Interviewer: How does a small protein grip a surface that mixes oily side chains with acidic ones, when burying the first is favorable and stripping water from the second is costly? That is the problem posed by an ASCH domain-containing protein from Bacillales.

The target sequence is: MNEAITQYWAQFLQQHPHAELYEAFSFAHTKELADELGSYVVNGTKTATRSAKVLYDKLGDPLPQVGMYSIVLNGDEQPIAIIETTEVTIVPMNEVSEAFAVAEGEGTYDDWWRGHVAYFSETLPQHGEAFSDDMLLVCERFQRVK

The starting minibinder, 94 residues long, is: HPETPEEELRRKRARNKEKLAELLEEVFESGEMTPEFYEEAGDIFEDLGPHITPELIEEIREEFGLSDEVYETVKVIAAVESARARGAERNGAQ

Folding the sequences together gives this model.
């Protein structure tokens, strides 16, 4: 396990003693893409992310809540930023706005759509679920905490 | 020898909490919950619950005297471990 993540959170708590940690994660499974997307959070061009609602239901995990914090990791699992959740909505994938898709920092709406169709088509069957154009997403907006 | 089922359960839980207190001291010294920790804690998780919650850590502290330093460190480690488990599903598209 990465002791750097624990120390990073402990240091943040010194300045924010009541902060609640929700997730510690990278935005991609490959080092290069995780580094790229993480850098967009650091420079402010990525301010949104999404998850499949059905997986929260199957795993029994709590949804993210406004005001909770998460740690963004790079491709080497090193902490690079802390983000605060500022908005949580549940939206059918085919009703996600262009503005939200662009806020994810992965290109145009078309880039976002094609990438997520590919991603969910590969990952959801591993949990016994199937992709559909109107599947519910948990859509989060966030801001980087300096 | 002959005890009620309730007394037997109470003694088992006390033994498990004491073992967990020892394991938490090891977590403090190593800085992480290792695969060995989870292997050794398996029966404990079956009895006391699958997650090390702040409430459970507080019970251990009160009953077996975890130092403030161990208590605070283990709480942070547990929060990070839980957050990492939740975060696995956030890998981006591409």
């Amino acid at each position: 396990m990465n002791e750097a993540i624990t120390q990073y959170w402990a240091q943040f708590l010194q300045q924010h003693p009541h902060a609640e940690l929700y997730e510690a994660f990278s935005f991609a499974h490959t080092k290069e893409l995780a580094d790229e997307l993480g850098s967009y959070v650091v420079n402010g061009t990525k301010t949104a992310t999404r998850s499949a609602k059905v997986l929260y239901d199957k795993l029994g995990d709590p949804l993210p809540q406004v005001g909770m914090y998460s740690i963004v990791l790079n491709g080497d699992e090193q902490p690079i930023a802390i983000i605060e959740t500022t908005e949580v909505t549940i939206v059918p994938m085919n009703e996600v706005s262009e503005a939200f898709a662009v806020a994810e920092g992965e290109g145009t709406y078309d880039d976002w759509w094609r990438g997520h169709v590919a991603y969910f088509s590969e990952t959801l069957p591993q949990h016994g679920e199937a992709f559909s154009d109107d599947m519910l997403l948990v859509c989060e907006r966030f801001q980087r905490v300096k | 020898h002959p005890e009620t089922p309730e007394e037997e359960l109470r003694r088992k839980r006390a033994r498990n909490k004491e073992k967990l207190a020892e394991l938490l001291e090891e977590v403090f010294e190593s800085g992480e919950m290792t695969p060995e920790f989870y292997e050794e804690a398996g029966d404990i998780f079956e009895d006391l619950g699958p997650h090390i919650t702040p409430e459970l850590i507080e019970e251990i502290r009160e009953e077996f005297g975890l130092s403030d330093e161990v208590y605070e460190t283990v709480k942070v480690i547990a929060a990070v471990e839980s957050a990492r488990a939740r975060g696995a599903e956030r890998n981006g598209a591409q």

Designer: All structures and outcomes here are computed, so better and worse refer to predictions, not measured affinities. At the start, the binder leans mainly on helix 4. Its V76 and V80 rest against a target helix bearing I5, T6, W9 and A10, while its R84 and R90 pair with acidic target residues.

Interviewer: Does the binder bind the target better with E81Q?

Designer: Yes, it is predicted to bind better, and the mutation is kept. On helix 4, E81 lies against target M1, whereas Q81 only grazes target N2. Binder P35 and Y38 now reach target E3, and Y38 also meets T6. Removing a negative charge may ease the approach to an acidic surface.

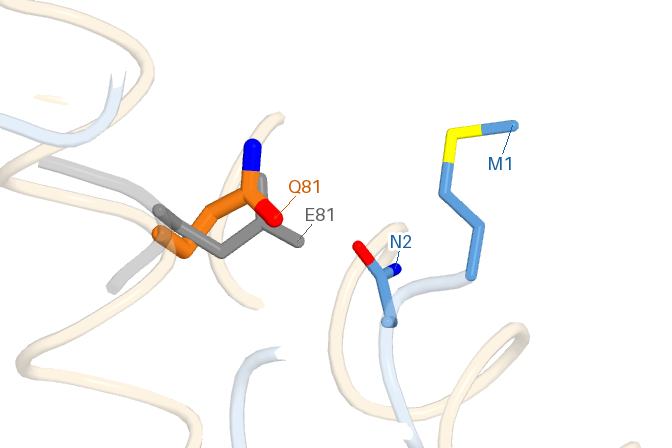
E81Q beside target M1 and N2, with the old side chain gray, the new one orange and target residues blue. Here and below, any dashes link polar atoms that lie close in one sampled model; only those that persist from model to model count as bonds in the text.

Interviewer: Is the I77M mutant worse at binding than the best design so far?

Designer: Yes, it is predicted to be worse. Either side chain at this helix 4 position just brushes target T6. Elsewhere, binder P35 leaves target E3, and binder E39 loses its hydrogen bond to the backbone of target M1, so the cost may be indirect.

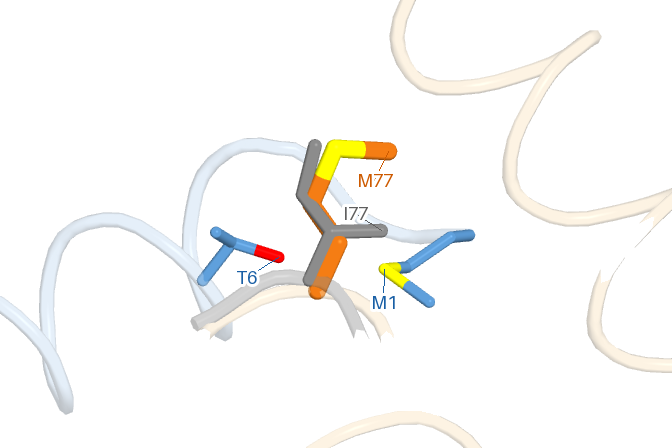
I77M with target M1 and T6.

Interviewer: Does E39L enhance affinity?

Designer: No, predicted affinity is diminished. From helix 2, E39 hydrogen-bonds to the backbone of target M1 and N2 and to the N2 side chain. Leucine makes no lasting contact, and nearby binder P35 and Y38 lose their packing too. The target's amino terminus seems to prefer a polar partner.

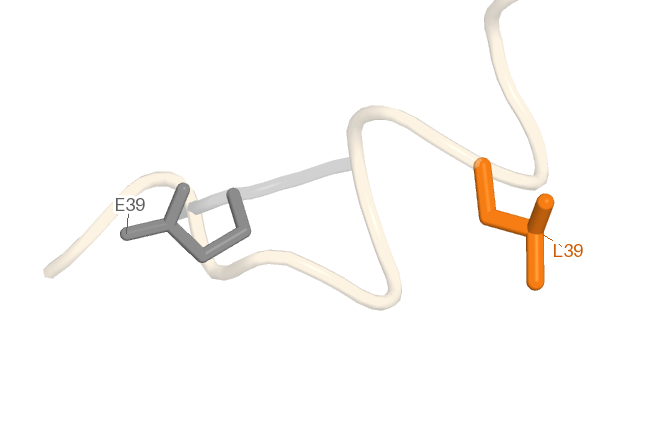
E39L, with the old binder laid onto the new pose and no target residue close enough to draw.

Interviewer: Is binding better with E89D?

Designer: No, it is computed to be worse. E89, on helix 4, hydrogen-bonds to target Y119. The shorter aspartate bonds instead to target R50, S51 and A52, in a shifted pose that separates binder V76 from target A10. The new hydrogen bonds apparently do not repay what is lost.

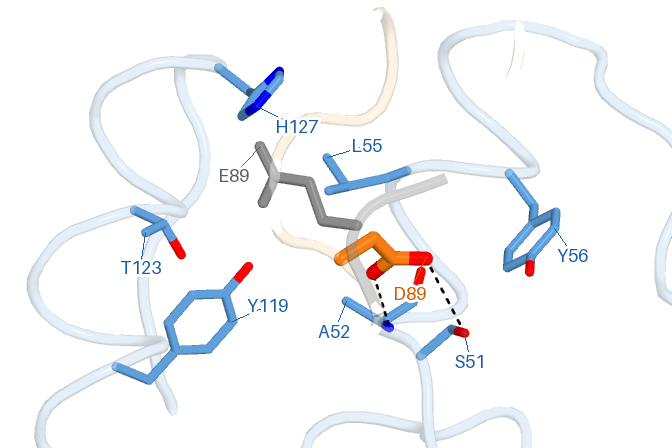
E89D among target residues including S51, A52 and Y119.

Interviewer: Is V80I worse than the best design so far?

Designer: Yes, modelled binding is worse. V80, on helix 4, nestles against target I5 and W9. Isoleucine keeps I5 but trades W9 for L21, and the backbone hydrogen bond between binder A83 and target A24 disappears. One extra carbon may be too much for a snug hydrophobic site.

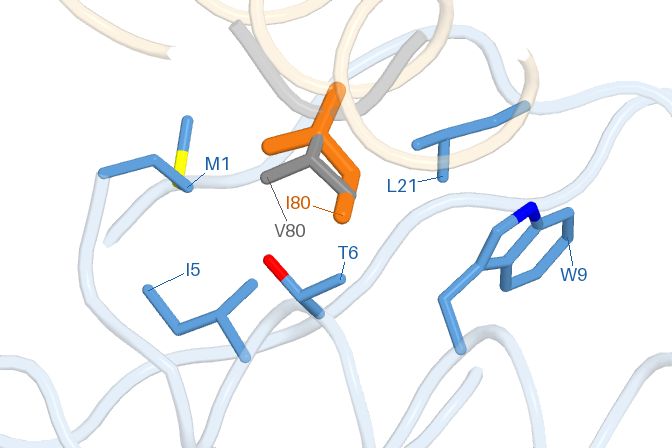
V80I with target residues including I5, W9 and L21.

Interviewer: Does R90V show enhanced affinity?

Designer: No, expected affinity falls. R90, on helix 4, forms salt bridges with target E23 and E140, lies against F25 and hydrogen-bonds to Y56. With valine the binder shifts, and this position touches target Y119 and bonds to R50 through its own backbone. A short, neutral side chain cannot pair with the acids, which probably explains the loss.

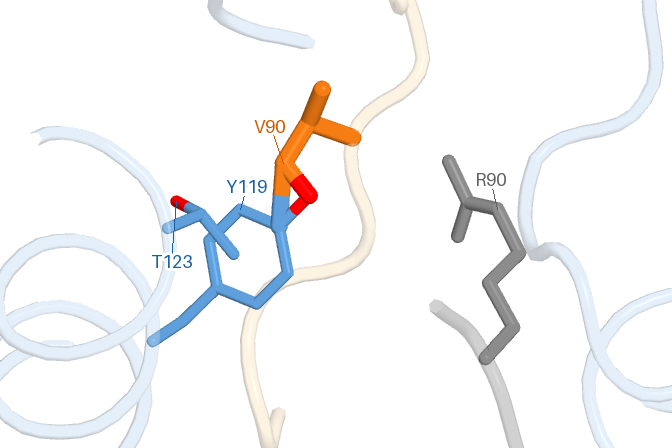
R90V near target Y119 and T123, with the old binder laid onto the new pose.

Interviewer: Does the binder do better with E18P?

Designer: Yes, predicted binding improves, and E18P joins E81Q. Neither residue at this helix 1 position has a stable contact with the target, so the contacts do not explain the gain. Proline restricts the backbone and might alter the binder's own shape.

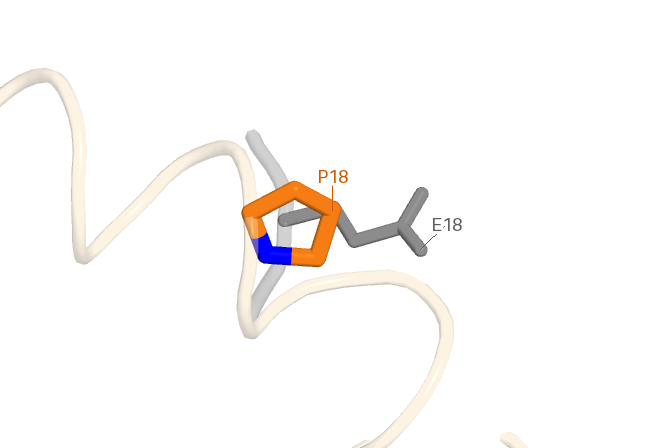
E18P, with no target residue close enough to draw.

Interviewer: Is the R84P mutant worse at binding?

Designer: Yes, it is predicted to be far worse. Binder R84 rests on target I5 and forms a salt bridge with target E77. With proline, the binder cannot be placed reliably at all. Proline removes the charge and lacks the backbone hydrogen that a helix uses, so both lost contacts and a distorted helix 4 could contribute.

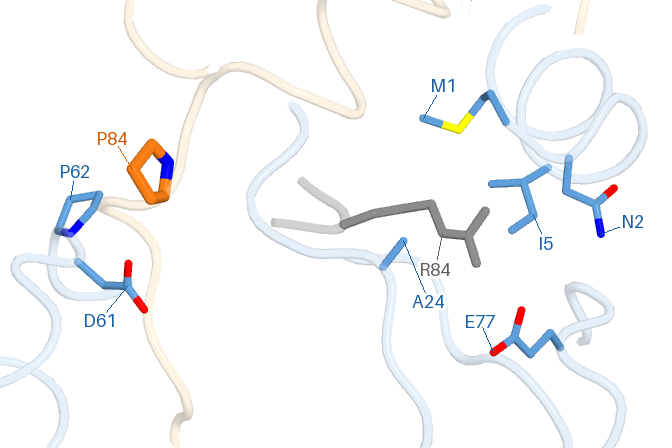
R84P laid onto the earlier design's pose, near target residues including I5 and E77.

Interviewer: Does I77W raise affinity over the best design so far?

Designer: No, computed affinity drops. In this design binder I77 sits against target T6, which the much larger tryptophan only skims. Binder Y38 moves from target E3 and T6 to M1, and binder V76 also loses T6. The added bulk seems to disturb neighboring contacts.

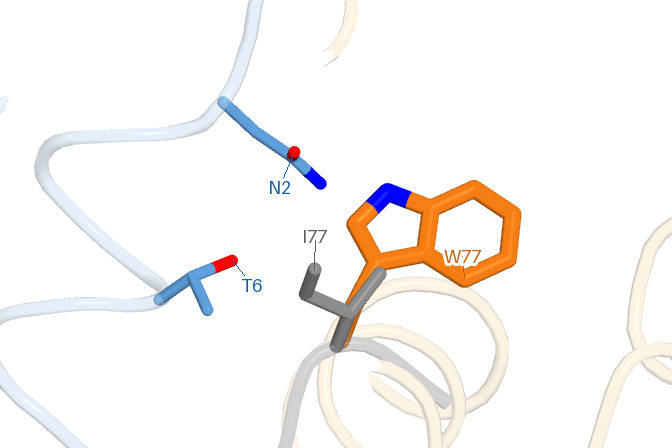
I77W beside target N2 and T6.

Interviewer: Does R86P make for better binding?

Designer: No, the prediction is worse. R86, on helix 4, hydrogen-bonds to the backbone of target Y22 and lies along Y22, E23 and P62. Proline holds none of these, and the backbone bond from binder A83 to target A24 goes too, despite new contacts farther along the helix. Proline may be distorting the local backbone.

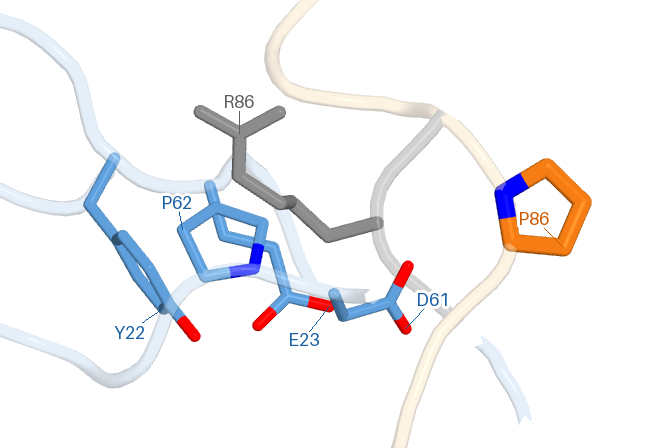
R86P with target Y22, E23, D61 and P62.

Interviewer: Is Y38H worse than the best design so far?

Designer: Yes, it is expected to bind less well. Y38, on helix 2, covers target E3 and T6, while histidine finds no consistent contact. The smaller, more polar ring probably cannot span the same patch.

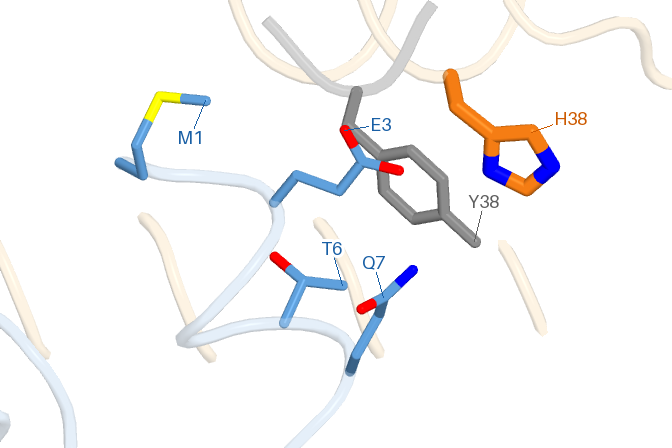
Y38H near target M1, E3, T6 and Q7.

Interviewer: Does the E46F mutant show enhanced affinity?

Designer: Yes, predicted affinity is enhanced, and E46F is carried forward. Neither side chain at this helix 2 position holds onto the target, but the pose changes. Binder E39, D43 and Q81 gain hydrogen bonds to target N2, while binder R90 gives up target E140. The benefit looks indirect, perhaps from reduced negative charge or altered packing within the binder.

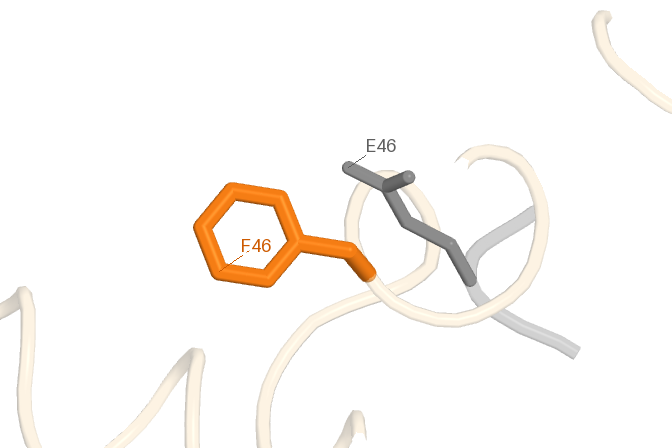
E46F, with no target residue near enough to show.

Interviewer: Is binding better with E39D?

Designer: No, it is predicted to be about the same, so E39 stays. Aspartate keeps the hydrogen bond from its own backbone to target N2 but loses glutamate's other contacts with M1 and N2. Set beside the leucine result, this suggests that polarity or charge matters more here than those particular bonds.

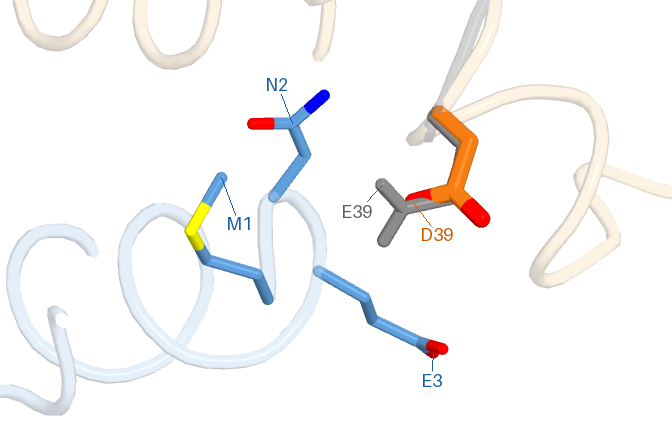
E39D beside target M1, N2 and E3.

Interviewer: Is Y38Q/V80A worse at binding?

Designer: Yes, far worse in the prediction, with no dependable pose. It removes both the binder ring that covers target E3 and T6 and the valine that meets target I5 and W9. Too little packing may remain against that target helix, though the blame cannot be divided between the mutations.

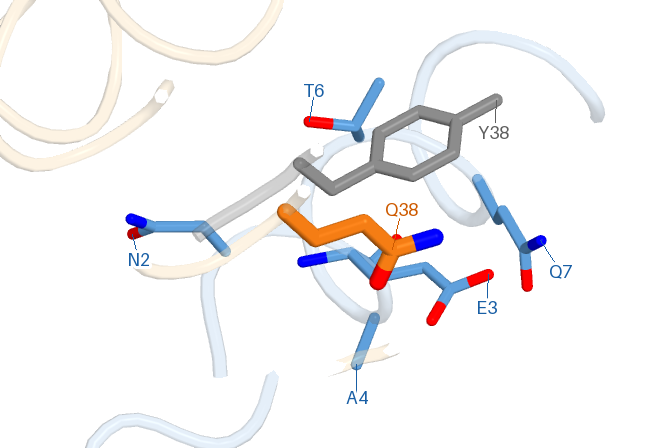
Y38Q laid onto the earlier design's pose, near target residues including E3 and T6.

Interviewer: Does I77M/G87A enhance affinity?

Designer: Yes, modelled affinity rises, and both helix 4 mutations are kept. Binder M77 grazes target T6 as isoleucine does. Binder G87 hardly reaches target E23 and F25, whereas alanine settles against E23 and generally favors a helix more. Since I77M alone fares worse, G87A is a tempting explanation, but that comparison uses an earlier design, and no mutant isolates G87A.

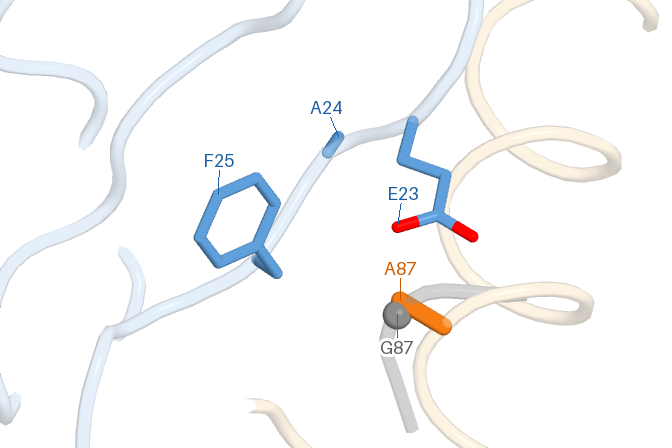
G87A with target E23, A24 and F25.

Interviewer: Does the binder bind better with R86S?

Designer: No, computed binding is about the same, and R86 remains. Serine gives up arginine's contacts with target Y22 and P62, but still touches E23 and hydrogen-bonds to it. A small polar residue can evidently serve, which suggests that proline's cost here is more than the loss of arginine.

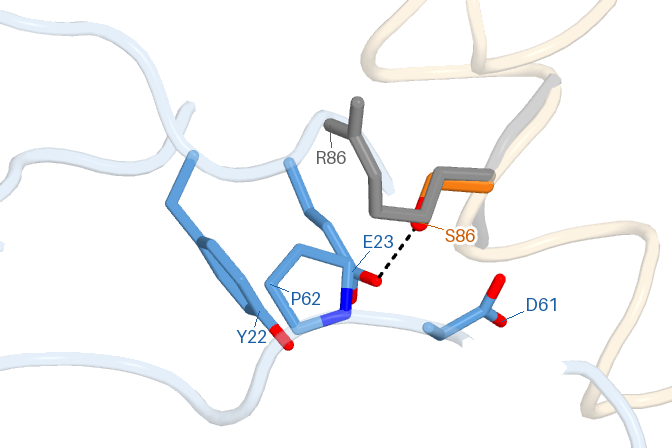
R86S with target Y22, E23, D61 and P62.

Interviewer: Is G92Y worse than the best design so far?

Designer: No, they are predicted to be comparable, and glycine stays. G92, in the loop after helix 4, has no regular partner. Tyrosine leans on target Y119 and bonds to it through its own backbone, as binder N91 now also does, while binder R86 loses its packing against target Y22. Ordering a flexible tail may cost about what the contacts return.

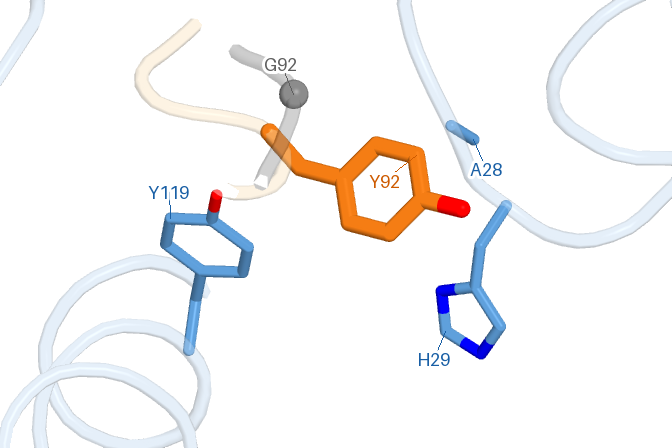
G92Y near target A28, H29 and Y119.

Interviewer: Does A87R show enhanced affinity?

Designer: No, expected affinity is comparable, so the binder keeps A87. Arginine preserves the packing against target E23, adds a salt bridge to it and reaches F25. Binder R90 already pairs with that acid, so another positive charge may add little.

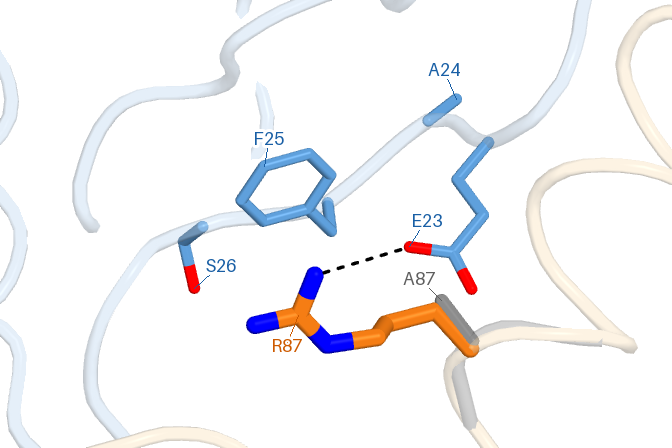
A87R beside target E23, A24, F25 and S26.

Interviewer: Is binding better with V80N/R84M?

Designer: No, it is predicted to be far worse, and no trustworthy pose emerges. Asparagine puts a polar amide where binder V80 meets target I5 and W9. Methionine replaces binder R84, which touches target M1 and A24, and cannot reproduce its salt bridge to target E77. Either change could hurt, and this mutant does not separate them.

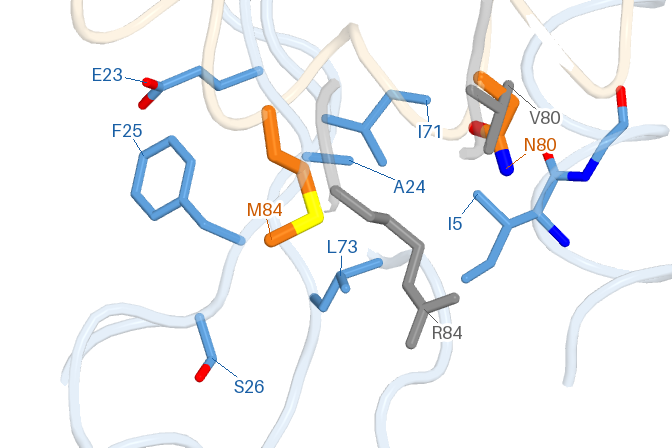
V80N/R84M laid onto the earlier design's pose, near target residues including I5, T6 and A24.

Interviewer: Which design comes out best overall?

Designer: The one carrying E18P/E46F/I77M/E81Q/G87A. It is predicted to bind far better than the start, with a confidently modelled interface.

Its sequence is: HPETPEEELRRKRARNKPKLAELLEEVFESGEMTPEFYEEAGDIFFDLGPHITPELIEEIREEFGLSDEVYETVKVMAAVQSARARAAERNGAQ

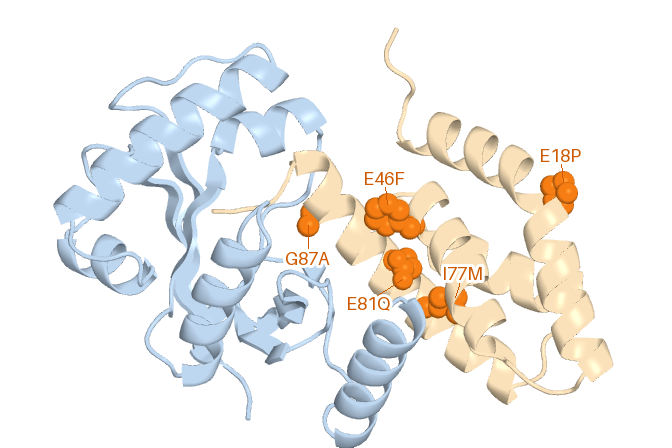
The whole final complex, with the target pale blue, the binder pale orange and side chains that differ from the start as orange spheres.

Interviewer: What does this target want from a binder?

Designer: The predictions favor compact hydrophobic side chains against the target's amino-terminal helix, with binder V76 on target T6, W9 and A10, and binder V80 on target I5 and W9. They favor arginines facing the acids: binder R84 with target E77, and binder R90 with target E23 and, in the final pose, D61. On helix 2, they favor tyrosine at 38 and an acidic residue at 39, with binder D43 and a neutral Q81 also bonding to target N2.

Binder positions 86, 87 and 92 are more forgiving, accepting serine, arginine and tyrosine respectively without predicted gain. Positions away from the interface, such as 18 and 46, can still matter. The predictions argue against proline in the contacting stretch of helix 4, tryptophan at 77, extra bulk at 80, a shorter acid at 89, and hydrophobic replacements for the charged residues at 39 and 90.